Mutating a minibinder against a DUF3806 domain-containing protein

The target is a DUF3806 domain-containing protein from Microbacteriaceae, possibly a single domain of it: MWDTMNASREKVAELHEAYLRSLGPAQARFRVRLSEPHDPRLDDSIESLDAVNAWFLTRILEPREAETADVPPWWNPSSPTAESGIPGSGPFTSTQLALIDEMQAYVAEAMTNARPDAKWVIYTGHKLDFRNGQTMLQIGKGMPFAVQGILYGEALRAFLYRREVPVKQLSELVRTALAG

The starting design is a 68-residue minibinder: DIFDFLEKNDDVDELLKEIEKEFGDSQLFLSVLQFVEVLRRRGKDKKEIAKLLKDYFKFLYSEYYLKR

Backbone model:
């Protein structure tokens, strides 16, 4: 996941709008991807998140296959977003990034269905917060929920750090945010 | 306590393990993992990452647990 912290204000606004436009297509791709009879059912509910997350955690660890995946540019370290001038690939393949993108889009849909008053915001926090410029979901007055960052971080924990990730971690984080 | 551990340690992997013990099921911990990954891609050395990680953890702790 990319570092928008040093991006111009104009570029951040462009990425925000592009992210919002990407959600519908990503949700559609996710439904195609999870179309096998044994796949979890995608009913856009908070209740579905445990089964879908169990599927996701299994798939993020599988061997990489076809490389031509629809990946928004903000997932790729070589993106023209003002990520540091230091070249470096993230830990994920294009296939893994596509899974993360589609999964976070599904979670965003489930959350906005559960709380129609949720608003998409451009996060602005402490000047050194690397999440500055990321699109997040504001529910109530608390810290906005980093849907993209939560799914990327979960994938990091499982794949890069090889740690056991509780399947319920996602739904518990989501329910806490929805209560806010 | 976790803050005493952070004061006495400069090993990124040990800091992450200790934070995970108490905060492993939190948005805070997932954000710390991303931050460390971003710093590695920026070419920061391990000593600098440890310093920045401690400051970032304290910031996130304040945002998620002390401020509403």
């Amino acid at each position: 996941m990319w570092d928008t912290m040093n991006a111009s204000r104009e570029k951040v606004a462009e990425l925000h709008e592009a992210y919002l436009r990407s959600l519908g297509p990503a949700q559609a791709r996710f439904r195609v991807r999870l179309s096998e009879p044994h796949d979890p059912r995608l009913d856009d509910s908070i209740e579905s998140l445990d089964a879908v997350n169990a599927w996701f955690l299994t798939r993020i660890l599988e061997p990489r296959e076809a490389e031509t995946a629809d990946v928004p540019p903000w997932w790729n370290p070589s993106s023209p977003t003002a990520e540091s001038g230091i070249p470096g690939s993230g830990p994920f393949t294009s296939t893994q990034l596509a899974l993360i993108d589609e999964m976070q889009a599904y979670v965003a849909e489930a959350m906005t269905n559960a709380r129609p008053d949720a608003k998409w915001v451009i996060y602005t926090g402490h000047k050194l917060d690397f999440r500055n410029g990321q699109t997040m979901l504001q529910i109530g007055k608390g810290m906005p929920f980093a849907v993209q960052g939560i799914l990327y971080g979960e994938a990091l924990r499982a794949f890069l750090y090889r740690r056991e990730v509780p399947v319920k971690q996602l739904s518990e984080l989501v329910r806490t945010a929805l209560a806010g | 306590d976790i803050f005493d551990f952070l004061e006495k340690n400069d090993d990124v992997d040990e800091l992450l393990k200790e934070i995970e013990k108490e905060f492993g099921d939190s948005q805070l911990f997932l954000s710390v993992l991303q931050f460390v990954e971003v710093l590695r891609r920026r070419g920061k050395d391990k000593k600098e990452i440890a310093k920045l990680l401690k400051d970032y953890f304290k910031f996130l702790y304040s945002e998620y647990y002390l401020k509403r």

All structures and binding effects described here are computed, and none is measured.

The binder lays its third helix against the target helix bearing G149, Y152 and R157, and against F130 in a target loop. From its second helix, binder E20 forms salt bridges with target R157 and R163, while its fourth helix meets the target loop around D129 and R131. Each trial mutates the baseline, the best design so far. Numbered positions always refer to the binder.

1. The first trial combines D to S at position 1, F to Y at position 29 and Y to F at position 56. Binder D1 has no lasting contact, F29 rests on target R157, and binder Y56 hydrogen-bonds to target D129 and R131 beside F130. Computed binding goes up, making this the baseline. Position 29 keeps its contact, and binder F56 lies against target D129 and F130, suggesting that the hydroxyl at 56 is dispensable.

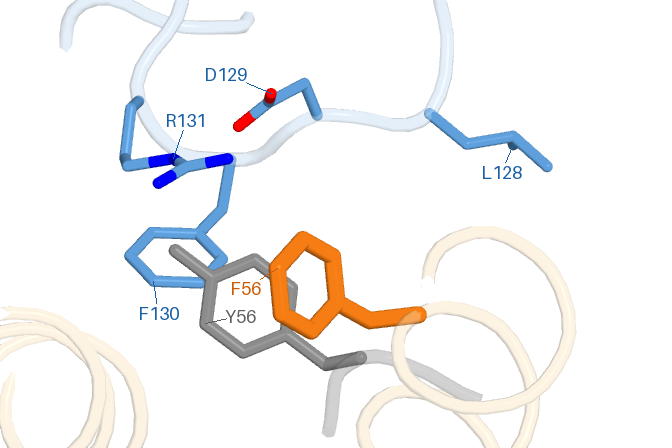
Y to F at position 56, with the old side chain gray, the new one orange, and target residues including D129, F130 and R131 blue. In every panel, a dashed line is a polar contact in that particular model; the text counts only contacts that most of the models share.

2. Next come G to P at position 24, whose backbone hydrogen-bonds to target R157 and Q169, and Y to F at position 29, against target R157. The pair comes out behind in the prediction. Neither position keeps a stable contact, perhaps because proline restricts the loop's shape.

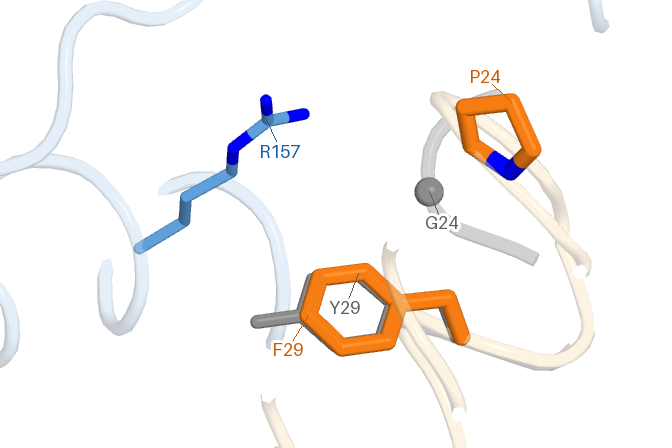
G to P at position 24 and Y to F at position 29, near target R157.

3. This trial makes L to Y at position 16, S to R at position 26 and Q to F at position 34. The first site touches target Y161, the second grazes target L173, and the third meets target M1, W2 and Y152. The predicted loss is large. The new residues find similar partners, but binder G24 loses its hydrogen bonds, so added bulk may displace the loop.

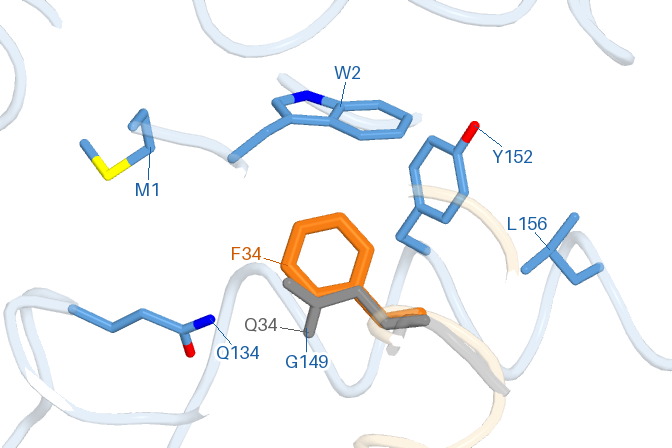
Q to F at position 34, near target W2, G149 and Y152.

4. Y to E at position 29 and F to N at position 35 replace rings lying on target R157 and F130, respectively. Computed binding goes down sharply. The glutamate forms a salt bridge with target R157 and the asparagine hydrogen-bonds to target F130's backbone, but these apparently cannot replace aromatic packing.

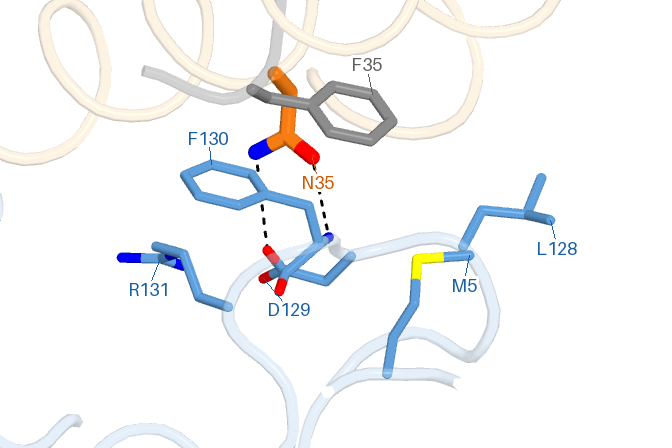
F to N at position 35, near target D129, F130 and R131.

5. Here K to E at position 8, off the interface, joins S to N at position 31, on target F130, and R to K at position 41, on target P77, S89 and G90. The set is predicted to be tolerated without gain, and the baseline stays. Position 31 now also reaches target R131 and position 41 hydrogen-bonds to target N76, so new contacts need not mean improvement.

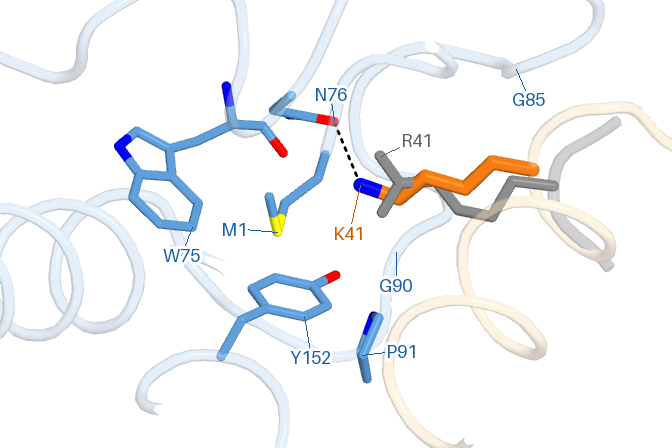
R to K at position 41, near target N76, G90 and P91.

6. G to Q at position 24 and L to E at position 30 accompany R to K at position 41. The glycine bonds to target R157 and Q169, the leucine covers target I150 and G153, and the arginine lies by target G90. The combination is predicted to be severely damaging, with no reliable placement of the binder. Burying a charge on the leucine's nonpolar patch is a plausible cause.

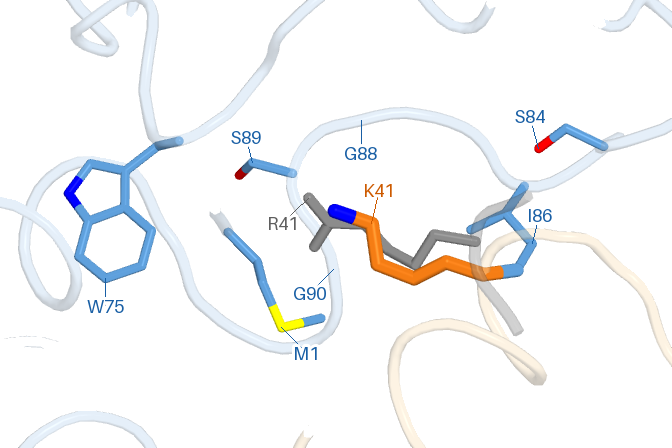
R to K at position 41, near target M1, S89 and G90.

7. The mutations are E to M at position 20, Q to Y at position 27 and R to F at position 42. Positions 20 and 42 form salt bridges, with target R157 and R163 and with target D3 respectively; position 27 contacts target P144 to A146 and I150. Affinity is expected to fall greatly. No dependable bound arrangement emerges, possibly because the charge pairing is gone.

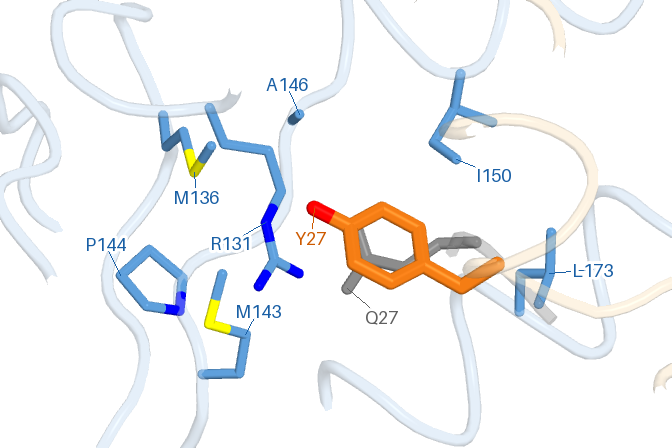
Q to Y at position 27, near target P144, A146 and I150.

8. S to I at position 31, on target F130, is paired with E to D at position 37, on target P91, Y152 and L156. A large predicted gain makes this the baseline. The isoleucine lies against target F130 and R131, and the aspartate hydrogen-bonds to target Y152. Extra nonpolar burial, a better-placed carboxylate or both may be responsible.

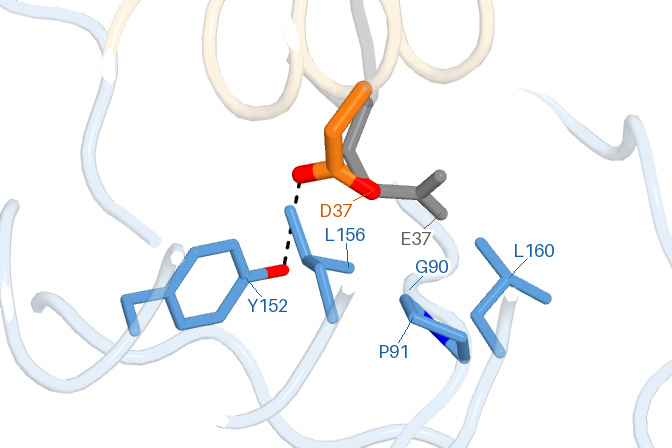
E to D at position 37, near target P91, Y152 and L156.

9. This trial tests L to Q at position 33, Q to W at position 34 and F to R at position 59. In order, the old residues touch target L156, R157 and Y161; target F130 and G149; and target H126 and D129. It comes out far behind in the prediction. The binder shifts, position 33 retains only target Y161, and the tryptophan meets target M1 and Y152, perhaps lacking room where glutamine fits.

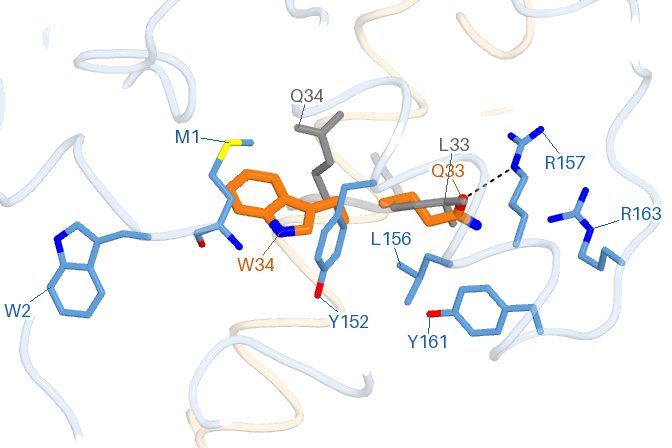
Q to W at position 34 and L to Q at position 33, near target M1, Y152 and Y161.

10. Y to F at position 29, R to K at position 42 and F to K at position 56 alter the partners of target R157, D3 and F130, respectively. Together they are expected to reduce affinity. Positions 29 and 42 keep those partners, while binder K56 bonds to target L128's backbone instead, making its lost ring the likeliest cause.

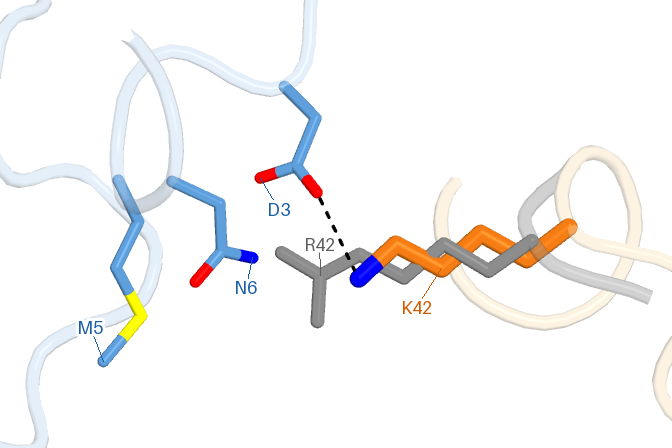
R to K at position 42, near target D3, M5 and N6.

11. S to W at position 26 comes with I to A at position 31 and R to H at position 41. The serine skims target Q169 and L173, the isoleucine covers target F130 and R131, and the arginine bonds to target M1 and N76. Computed binding drops steeply. The tryptophan gains contacts and the histidine bonds to target G90, but the alanine hardly reaches its partners, which may explain part of the drop.

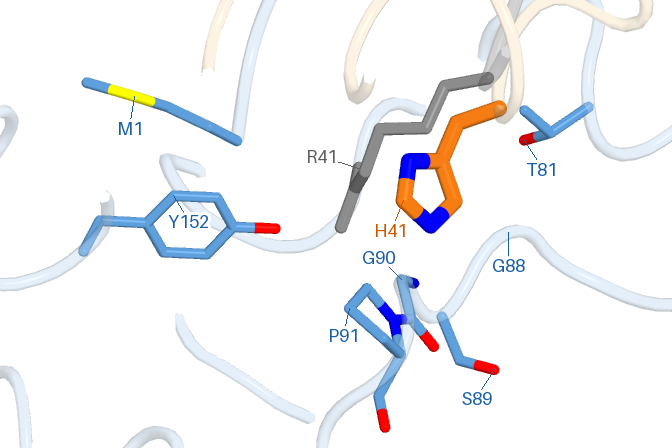
R to H at position 41, near target M1, S89 and G90.

12. Next are E to F at position 20, Q to A at position 34 and Y to A at position 64. The glutamate pairs with target R157 and R163, the glutamine bonds to target G149's backbone, and the tyrosine contacts target R131 and M143. A large predicted loss follows. The phenylalanine still touches the arginines, but the polar bonds at these positions vanish, probably contributing.

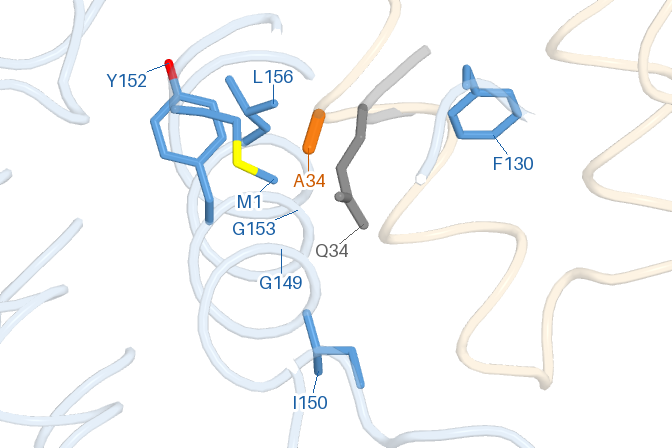
Q to A at position 34, near target F130, G149 and Y152.

13. Q to R at position 27, on target L173, joins L to M at position 33, on target L156, R157 and Y161, and R to V at position 40, hydrogen-bonded to target Y161. The set is predicted to be strongly damaging. Position 27 adds target F145, position 33 keeps its partners and position 40 loses contact. These modest changes do not explain so large an effect.

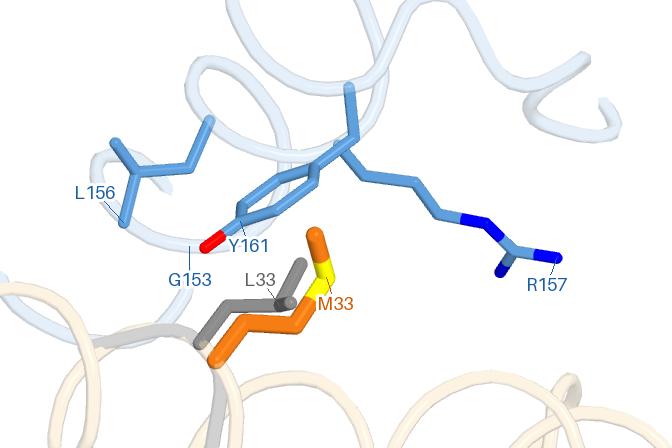
L to M at position 33, near target L156, R157 and Y161.

14. F to D at position 35, against target F130, accompanies L to E at position 60, just within reach of target R131. This is expected to reduce affinity substantially. The glutamate gains a salt bridge with target R131, but placing aspartate against target F130's ring probably costs more.

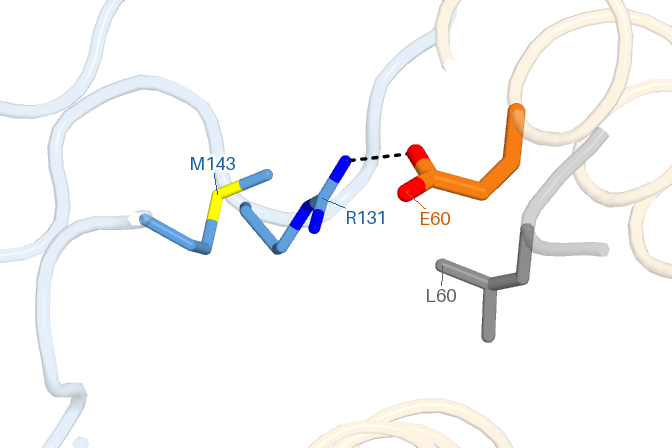
L to E at position 60, near target R131 and M143.

15. This trial makes G to A at position 24, R to K at position 41 and R to M at position 42. Their respective target partners are R157 and Q169; M1, N76 and S89; and D3. Computed binding goes down. The alanine preserves the backbone bonds and the lysine finds target Y152, but methionine leaves target D3, suggesting that the salt bridge matters.

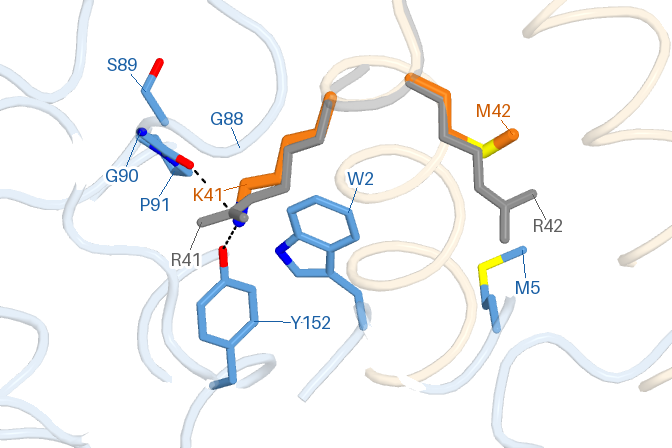
R to K at position 41 and R to M at position 42, near target W2, G90 and Y152.

16. Q to I at position 27, on target L173, joins R to Q at position 41, bonded to target M1 and N76, and F to R at position 59, on target H126 and D129. The design comes out ahead in the prediction and becomes the baseline. The isoleucine settles on target F145 and I150, position 41 nearly disengages, and position 59 keeps target H126. Binder E63 also gains bonds to target Y123 and R131, despite nearing the like-charged D129, so packing and polar contacts may both help.

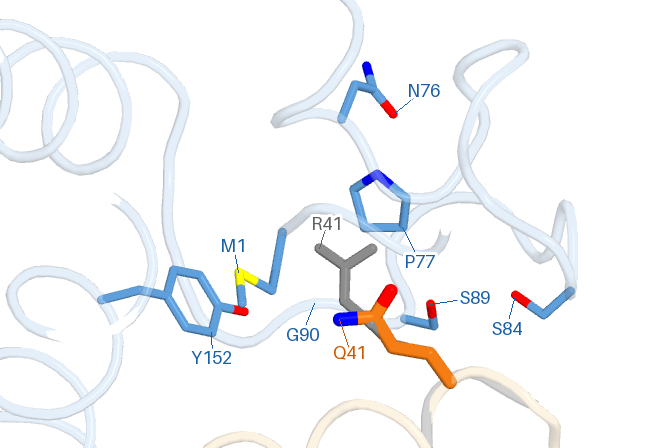
R to Q at position 41, near target M1, N76 and S89.

17. D to G at position 25, which brushes target Q169 and L173, comes with V to F at position 38, on target F130, and R to K at position 42, paired with target D3. Predicted binding is essentially unchanged, and the baseline stands. The phenylalanine additionally touches target D3, and lysine keeps the salt bridge, suggesting that either positive side chain serves.

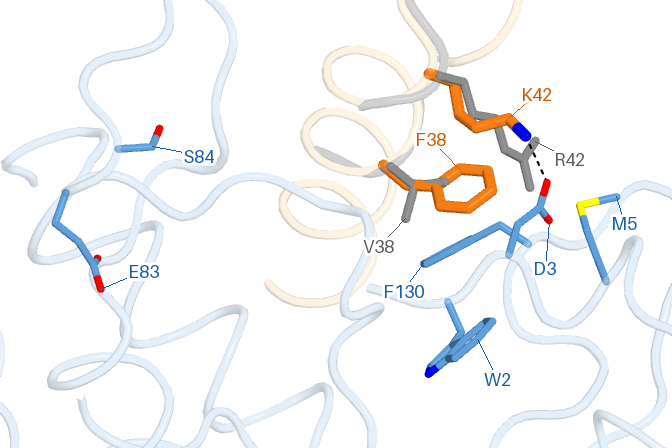
V to F at position 38 and R to K at position 42, near target D3 and F130.

The best design carries the mutations of trials 1, 8 and 16 and comes out far ahead of the start in the prediction: SIFDFLEKNDDVDELLKEIEKEFGDSILYLIVLQFVDVLRQRGKDKKEIAKLLKDFFKRLYSEYYLKR

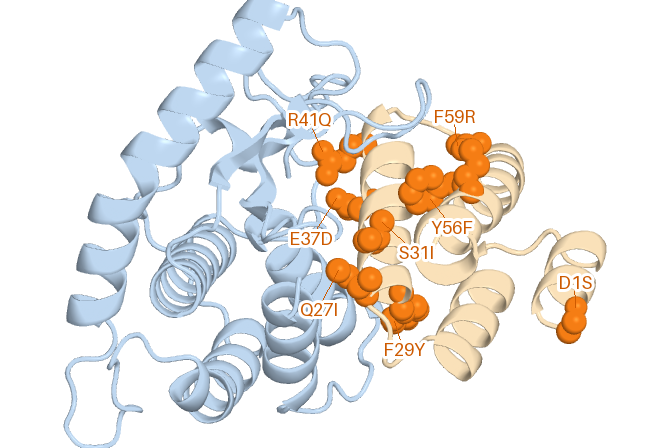
The final complex, with the target pale blue, the binder pale orange and side chains that differ from the start as orange spheres.

Because mutations come in groups, individual preferences remain inferences. The predictions favor nonpolar side chains along the third helix: positions 27, 30 and 33 on the target surface from F145 to Y161, and positions 31, 35 and 38 around target F130, joined there by a ring at 56. Among them, binder Q34 and D37 supply hydrogen bonds to target G149 and Y152.

Around this core, the predictions favor glutamate at 20 facing target R157 and R163, glycine at 24, a ring at 29 and a positive charge at 42 for target D3. Position 41 appears more forgiving. They disfavor polar or charged replacements at 30, 35 and 56, bulky rings at 34, and trading nonpolar packing for a new salt bridge.